# An antibody Fv against an archaeal MoaD family protein

The target, a MoaD family protein from Archaea: MRVKVQLFATLRRFGKEFEVEGNSLEEILKKLAERLGEEFYREIFDENGKIRSDRIITVDGRNIKDERPKLKEGSVIAIFPPIAGG

The starting Fv, with heavy (HC) and light (LC) chains each numbered sequentially: VH: QVQLVQSGAEVKKPGSSVKVSCKASGGTFSNFAISWVRQAPGQGLEWMGGINLIVGYTNYAQKFQGRVTITADESTSTAYMELSSLRSEDTAVYYCARTSMYVDIERSTYSIFFDIWGQGTTVTVSS VL: QSALTQPASVSASPGQSITISCTGTSSDLFDDLGVSWYQQHPGKAPKLLIFDSDKLASGVSHRFSGSKSGNTASLTISGLQAEDEADYYCSSLDENDRLVFGTGTKVTVL

In silico complex, binder last:
């Protein structure tokens, strides 16, 4: 699947938008981290290689914490740093 | 319709602490985000911090870091703000507000805003 | 953390239009951020007017409108009425992903 990853807030220091090919959210974000470097990786992944639970991440406008993400060809993933809003 | 109802007015001495509650009513939040905003007499609005239970995150304004603690109890749909080491300049009305996010995918923009406000809690710090 | 800058006061006669500015510290950080606007009458909690820079909150009069260009957001009140006399605040995020309010603008209806 080819998807779009949009970065927001202070994450935009790494760029605004990327096309990435992958079959899962984790695979897509790991591929993106290989392109953007270790500072980006640490923003997204914890010490155990898991996506940090305090990031706001949506797939096609739906927060991944509300329901299981369903990636499709052309899906849009939006990522925010930790923000006290919801 | 959701409403935010805050605890009553308080009078405190310098050096003490205050804990203000903010209960959601007229609905039940399974997950919610709440900010605390204060306003000293004749002054503007000042964001103190917030808690986002959707992602398990709490953050504070730099000015209040170390003096403010924001917590929530999901079972009672109640958020709390505790401010320690009170001074006379902490005399203010303290508001809680529901914090919401809007994302515009086409414009690649987002907005974080306060769509529901509590009635405010007056805290007076005097010796 | 930096405050958003607003004029301290604006005044006009009934029926006129006014515009309140809200200026951030960096246009690069402000590019992807929507600004929200709030009205506050004396002794009352603030009320949301505008979110995402130009979107009207539910139940708010279409006399209120918002825009954003570069490092500046604007709130416009057309057909000014006595009830519009209030304090107005903008809000957004600062460079550290913390919420911040503007300095506030007192609107006086002459």
């Amino acid at each position: 699947m080819r998807v779009k990853v949009q970065l927001f807030a202070t994450l935009r220091r790494f760029g605004k938008e990327f096309e990435v090919e992958g079959n899962s959210l984790e695979e897509i974000l790991k591929k993106l981290a290989e392109r953007l470097g270790e500072e980006f990786y640490r923003e997204i992944f914890d010490e155990n290689g898991k996506i940090r639970s305090d990031r706001i991440i949506t797939v096609d406008g739906r927060n991944i914490k509300d329901e299981r993400p369903k990636l499709k060809e052309g899906s849009v993933i939006a990522i925010f740093p930790p923000i006290a809003g919801g | 319709q959701v409403q935010l109802v805050q605890s009553g007015a308080e009078v405190k001495k310098p050096g003490s602490s205050v804990k203000v509650s903010c209960k959601a009513s007229g609905g039940t939040f399974s997950n919610f985000a709440i900010s605390w905003v204060r306003q000293a007499p004749g002054q503007g609005l000042e964001w103190m911090g917030g808690i986002n239970l959707i992602v398990g995150y709490t953050n504070y304004a730099q000015k209040f870091q170390g003096r403010v603690t924001i917590t929530a109890d999901e079972s009672t749909s109640t958020a709390y703000m505790e401010l320690s080491s009170l001074r006379s300049e902490d005399t203010a009305v303290y508001y809680c507000a529901r914090t919401s996010m809007y994302v515009d995918i086409e414009r690649s923009t987002y907005s974080i805003f306060f769509d529901i406000w509590g009635q405010g809690t007056t805290v007076t710090v005097s010796s | 953390q930096s405050a958003l800058t607003q004029p301290a006061s604006v005044s006009a006669s009934p029926g006129q239009s006014i515009t309140i500015s809200c200026t951030g510290t960096s246009s690069d950080l402000f590019d992807d951020l929507g600004v929200s606007w709030y009205q506050q009458h004396p002794g009352k909690a603030p009320k949301l007017l505008i979110f995402d820079s130009d979107k009207l909150a539910s139940g708010v009069s279409h006399r209120f409108s918002g825009s954003k260009s570069g490092n500046t957001a604007s709130l416009t009140i057309s057909g000014l009425q006595a009830e519009d006399e209030a304090d107005y605040y903008c809000s957004s995020l600062d460079e550290n992903d913390r919420l911040v309010f503007g300095t506030g603008t007192k609107v006086t209806v002459l």

All structures and effects on binding described here were computed, not measured, and reflect how a structure prediction model judged the interface.

## The target's C-terminal tail and its surroundings

The first mutant had valine in place of HC Tyr57, which lay against target Pro82 and Ile83. Predicted affinity hardly moved, and the starting Fv remained the working design. Valine kept Pro82 and reached target Asp54, while both it and LC Leu93 lost touch with Ile83. The new contact may have offset those losses.

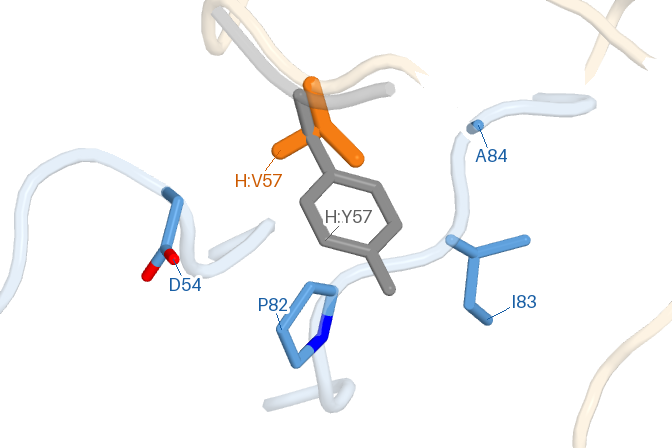
Valine (orange) in place of HC Tyr57 (gray), with target Asp54 and Pro82 to Ala84 (blue). Throughout, dashed lines are the polar contacts of just the one model drawn; some don't hold up in repeat predictions, and the text doesn't count them.

Next came tryptophan in place of HC Gly50, which grazed target Ala84, and phenylalanine in place of HC Thr99, which met target Gly85 and shared a backbone hydrogen bond with Gly86. The mutant was a poorer predicted binder and was dropped. It could not be placed reliably on the target; one or both rings may have crowded the tail.

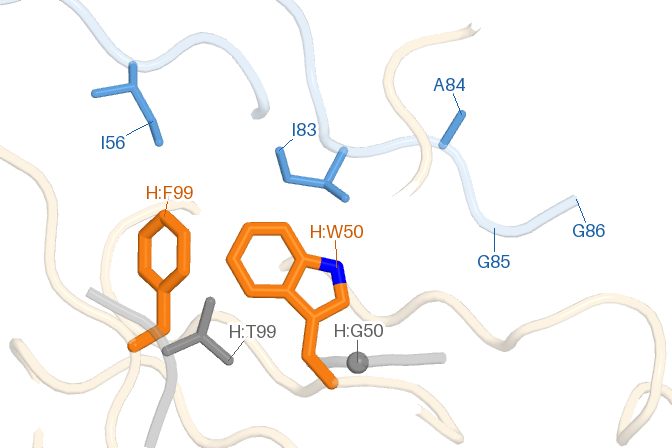
Tryptophan at HC 50 and phenylalanine at HC 99, with target Ile56 and Ile83 to Gly86.

Another mutant combined tyrosine in place of HC Gly56, histidine in place of HC Met101, aspartate in place of HC Ser108 and isoleucine in place of LC Asp97. The glycine had no steady partner, the methionine touched target Phe80 and Gly86, and Ser108 and Asp97 hydrogen-bonded to target Gln6 and Thr10, respectively. Predicted affinity was far lower, and none of the edits was kept. With no dependable model of the complex, the loss could not be traced to any one of them.

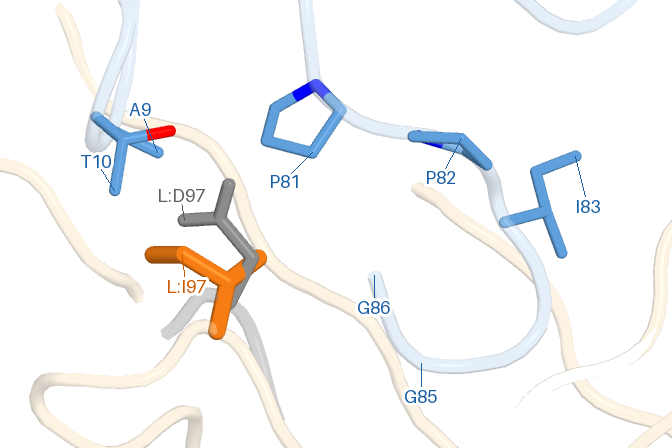
Isoleucine at LC 97, with target residues including Ala9, Thr10 and Ile83.

## The charged rim

Lysine was tried in place of HC Asn31, a CDR-H1 residue with no consistent target contact. The modelled interface improved, and the edit entered the working design. Lysine formed a salt bridge with target Asp66, probably because it offered both reach and a complementary charge. HC Thr99 also traded packing against target Gly85 for a hydrogen bond to the Gly86 backbone.

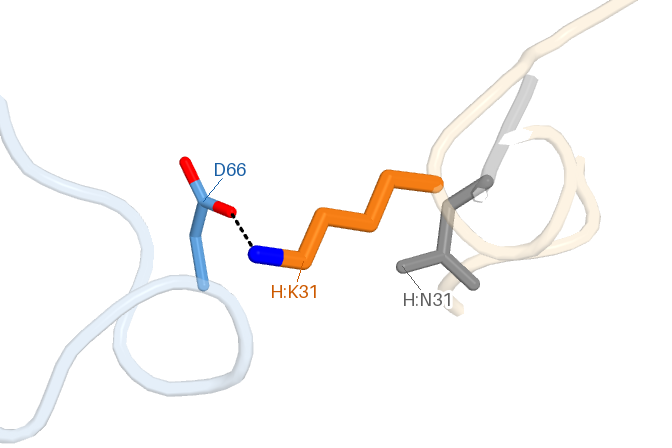
Lysine at HC 31, with target Asp66.

In CDR-L1, glutamine went in place of LC Asp32, which formed salt bridges with target Arg12 and Lys16. This mutant was expected to be a stronger binder and became the working design. Glutamine still rested against Arg12 and hydrogen-bonded to the backbone of target Ala9, although HC Val55 lost target Ile56 and HC Thr99 lost its new bond. Exposed salt bridges often barely repay the cost of displacing water, so the neutral hydrogen bond may have been worth more.

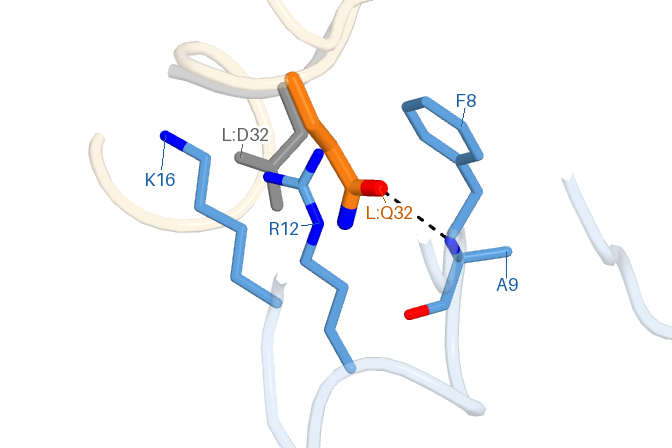
Glutamine at LC 32, with target Phe8, Ala9, Arg12 and Lys16.

## The cleft around the tail

Leucine was put in place of HC Thr99, which now touched target Gly85 and hydrogen-bonded to its backbone. The edit was predicted to destabilize the complex, so threonine stayed. Leucine preserved the packing but not the bond, suggesting that a small hydroxyl-bearing side chain suited the exposed glycine backbone.

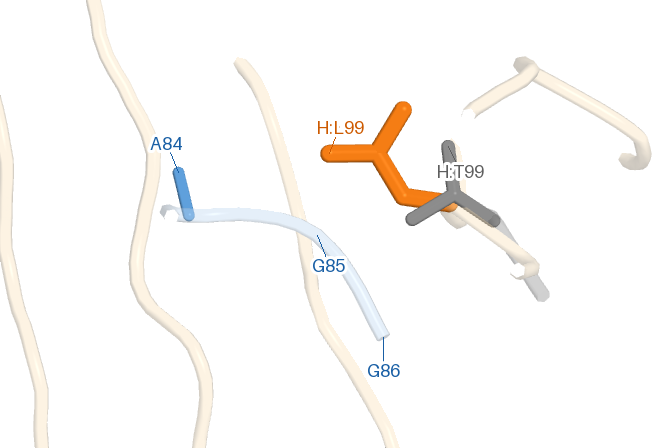
Leucine at HC 99, with target Ala84 to Gly86.

The next mutant carried isoleucine in place of HC Gly50, threonine in place of HC Ile54, phenylalanine in place of HC Tyr57 and glutamine in place of HC Ser100. Ile54 had touched target Lys65 and Tyr57 target Pro82 to Ala84, while Gly50 and Ser100 only brushed the tail. The modelled interface deteriorated sharply, and the set was discarded.

The new isoleucine pressed on target Ile83 and Ala84, threonine scarcely reached Lys65, and phenylalanine held only Pro82. Despite some gains elsewhere, HC Asn52 lost its hydrogen bond to target Ile83, and HC Ala33 and Met101 lost contact with the terminal glycines. Bulk at HC 50 may have displaced the tail, though that edit was not isolated.

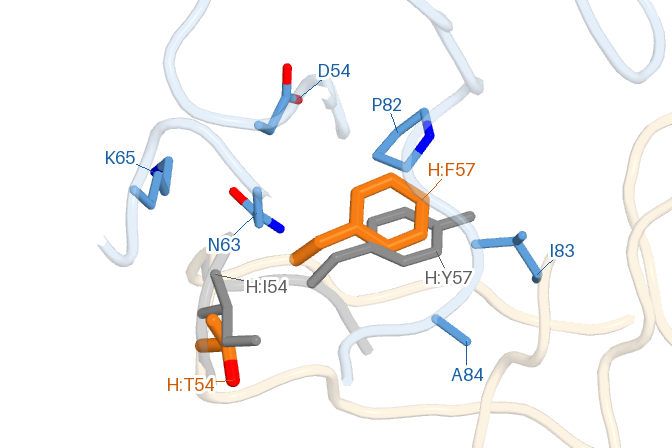
Threonine at HC 54 and phenylalanine at HC 57, with target residues including Lys65 and Pro82 to Ala84.

## CDR-H3 and the target's sheet

Isoleucine was tried in place of HC Met101, which lay against target Ile56, Phe80 and Gly86. The result was a much poorer predicted binder, and methionine was retained. Only the Ile56 contact disappeared, which hardly explained so large an effect. Branching next to the backbone may have fitted badly here.

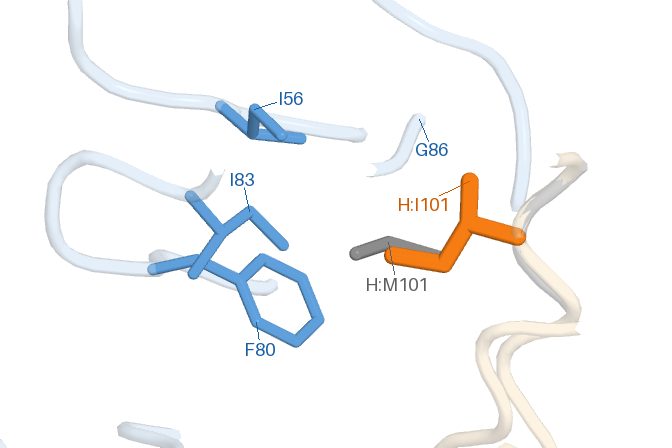
Isoleucine at HC 101, with target Ile56, Phe80, Ile83 and Gly86.

Leucine followed in place of the same HC Met101. Predicted affinity was essentially unchanged, as was the working design. Leucine also held target Phe80 and Gly86 without Ile56, but HC Val55 picked up that contact. This compensation, or leucine's more distant branch point, could account for the difference between the isomers.

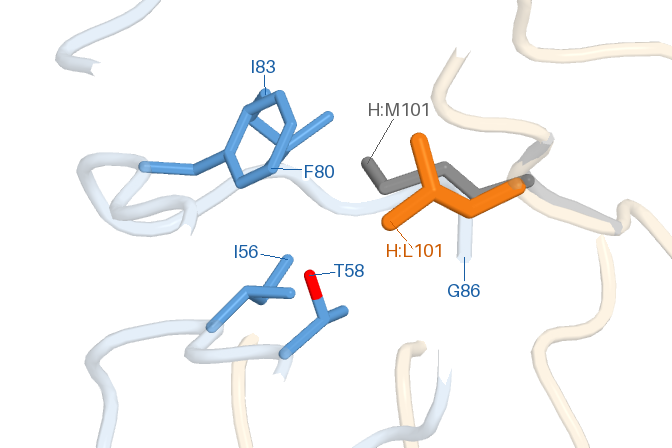
Leucine at HC 101, with target Ile56, Thr58, Phe80, Ile83 and Gly86.

## CDR-H2 and the neighbouring loops

One mutant brought together phenylalanine in place of HC Ile54, isoleucine in place of HC Val55, leucine in place of HC Val103 and arginine in place of LC Leu33. Ile54 had touched target Lys65, Val55 target Asp54, and Val103 target Phe8 and Phe80; Leu33 had no regular partner. Predicted affinity was higher, and all four edits were carried forward.

Phenylalanine spread across target Asn63, Lys65 and Asp66, and isoleucine added target Ile56 and Pro82. Leucine kept the same aromatic partners, while arginine merely skimmed target Ala9 and Thr10. LC Gln32 gained packing against Ala9, and LC Asp97 a hydrogen bond to Thr10. Fuller packing by CDR-H2 was a plausible cause, but no single edit could be credited.

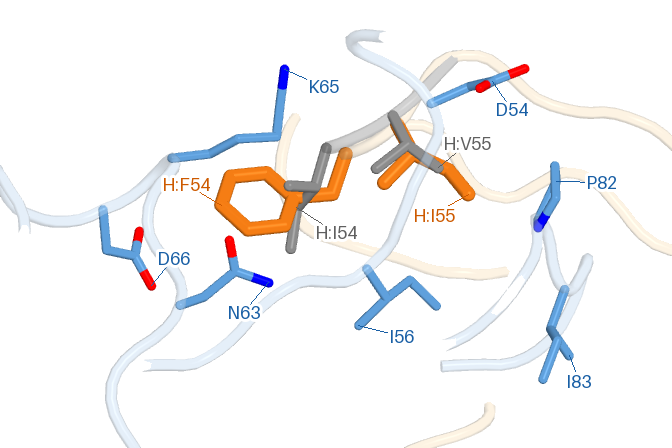
Phenylalanine at HC 54 and isoleucine at HC 55, with target residues including Ile56, Asn63, Lys65, Asp66 and Pro82.

Tyrosine in place of HC Asn52 was then paired with glutamate in place of HC Tyr57. The asparagine had hydrogen-bonded to the backbone of target Ile83 and Gly85, and the old tyrosine had covered target Pro82 to Ala84. Expected to be a far weaker binder, the mutant was set aside. Its binding geometry was uncertain, but the likely costs were losing an amide that gripped the backbone and putting a charge beside nonpolar residues.

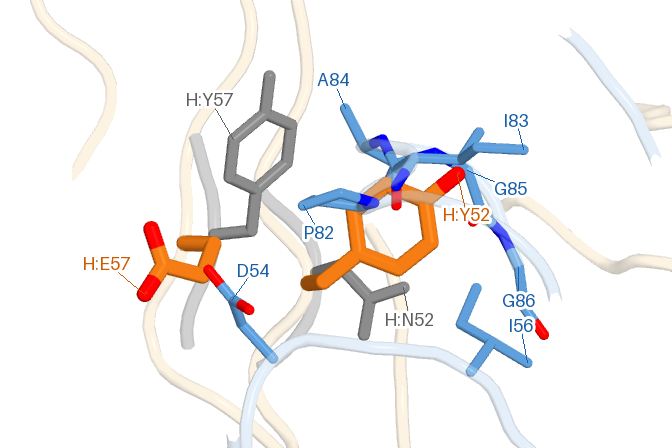
Tyrosine at HC 52 and glutamate at HC 57, overlaid on the working design's pose, with target Asp54, Ile56 and Pro82 to Gly86.

## Around target Phe8, Ala9 and Thr10

In CDR-L3, tyrosine went in place of LC Asp97, which touched and hydrogen-bonded to target Thr10. The edit was predicted to destabilize the complex severely and was not adopted. The ring lay against target Ala9 and Thr10 without the hydrogen bond, and HC Tyr110 lost its contact with Ala9. A compact acceptor apparently suited the threonine better than a bulky ring.

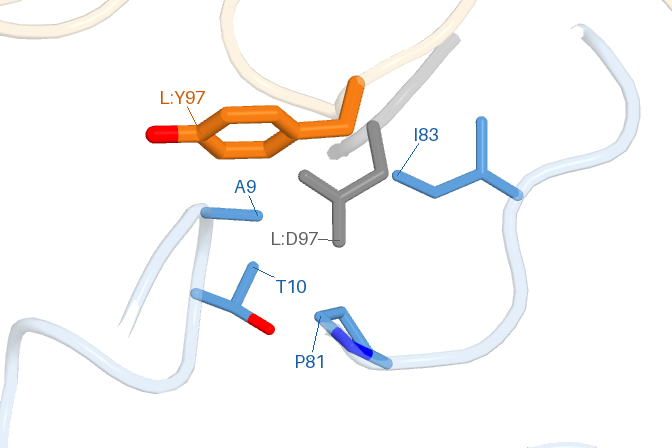
Tyrosine at LC 97, with target Ala9, Thr10, Pro81 and Ile83.

Leucine in place of HC Met101 returned, now with phenylalanine in place of HC Tyr110. The methionine had contacted target Phe80 and Gly86, and the tyrosine target Phe8, Ala9 and Phe80. The modelled interface improved, and both edits joined the working design. Each new residue kept the old partners, while HC Leu103 reached target Ala78 and LC Asp97 bonded to the backbone of target Thr10. Because leucine alone had been neutral earlier, removing the hydroxyl may have let the loop settle, although the background had also changed.

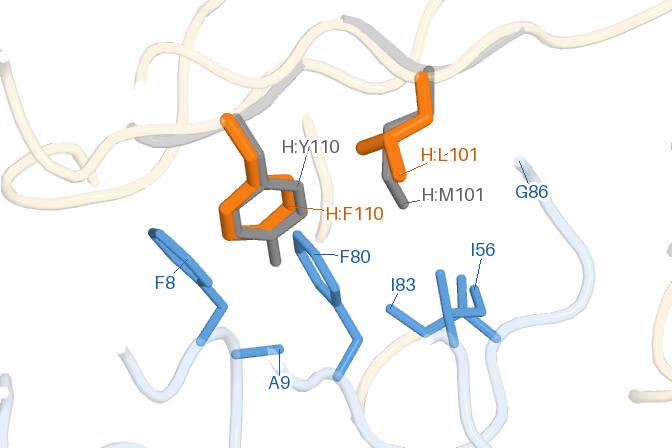
Leucine at HC 101 and phenylalanine at HC 110, with target residues including Phe8, Ala9, Phe80 and Gly86.

## Beside target Ala84

Phenylalanine was tested alone in place of HC Tyr57, which lay along target Pro82, Ile83 and Ala84. Predicted affinity stayed about level, and tyrosine remained. All those contacts survived, implying that the hydroxyl contributed little.

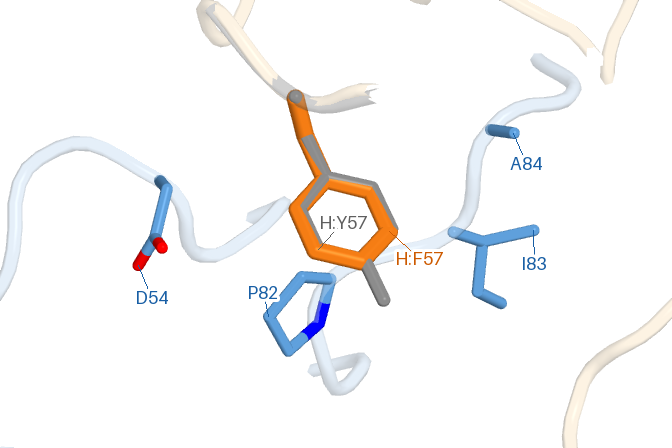
Phenylalanine at HC 57, with target Asp54 and Pro82 to Ala84.

Leucine was put in place of HC Ile51, which made only glancing contact with target Ala84. The mutant was neither a better nor a poorer predicted binder and was not kept. Leucine was equally peripheral, which probably explained the lack of effect.

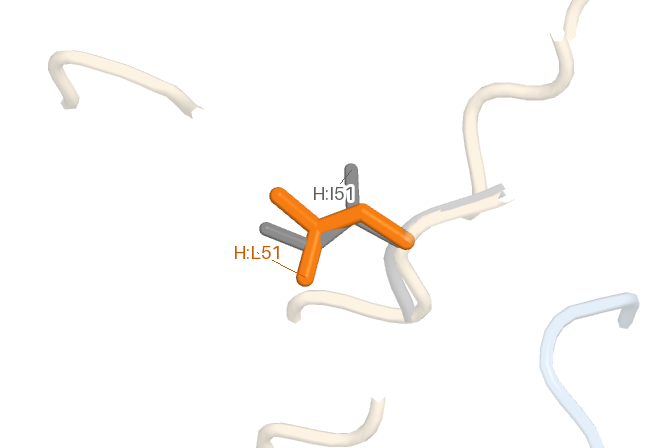
Leucine at HC 51, with no target residue near enough to be drawn.

## The whole interface

The best design was the one completed by HC Leu101 and Phe110. It also carried HC Lys31, Phe54, Ile55 and Leu103 and LC Gln32 and Arg33. Its interface was modelled with confidence, and its predicted affinity was far higher than at the start.

Its sequence: VH: QVQLVQSGAEVKKPGSSVKVSCKASGGTFSKFAISWVRQAPGQGLEWMGGINLFIGYTNYAQKFQGRVTITADESTSTAYMELSSLRSEDTAVYYCARTSLYLDIERSTFSIFFDIWGQGTTVTVSS VL: QSALTQPASVSASPGQSITISCTGTSSDLFDQRGVSWYQQHPGKAPKLLIFDSDKLASGVSHRFSGSKSGNTASLTISGLQAEDEADYYCSSLDENDRLVFGTGTKVTVL

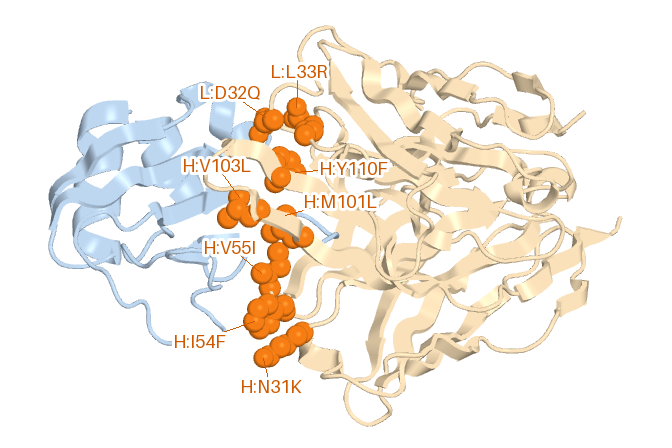
The whole complex, with the target in pale blue, the binder in pale orange and the edited side chains as orange spheres.

The predictions favored a binder that held the target's tail by its backbone, using the small polar side chains of HC Asn52 and Thr99, and flanked it with HC Ala33, Tyr57 and Ile112 and LC Leu93. Over target Phe8 and Phe80 they favored nonpolar residues, namely leucine at HC 101 and 103 and phenylalanine at HC 110. These, like the larger hydrophobic residues at HC 54 and 55, were gains only as parts of combinations. At the rim, the preferred residues were HC Lys31 facing target Asp66, neutral LC Gln32 beside target Ala9, and LC Asp97 bonding to target Thr10.

The predictions disfavored isoleucine at HC 101, leucine at HC 99 and tyrosine at LC 97, as well as combinations that put bulk at HC 50 or 52. Added size was best accommodated where it extended packing without displacing a hydrogen bond or crowding the tail.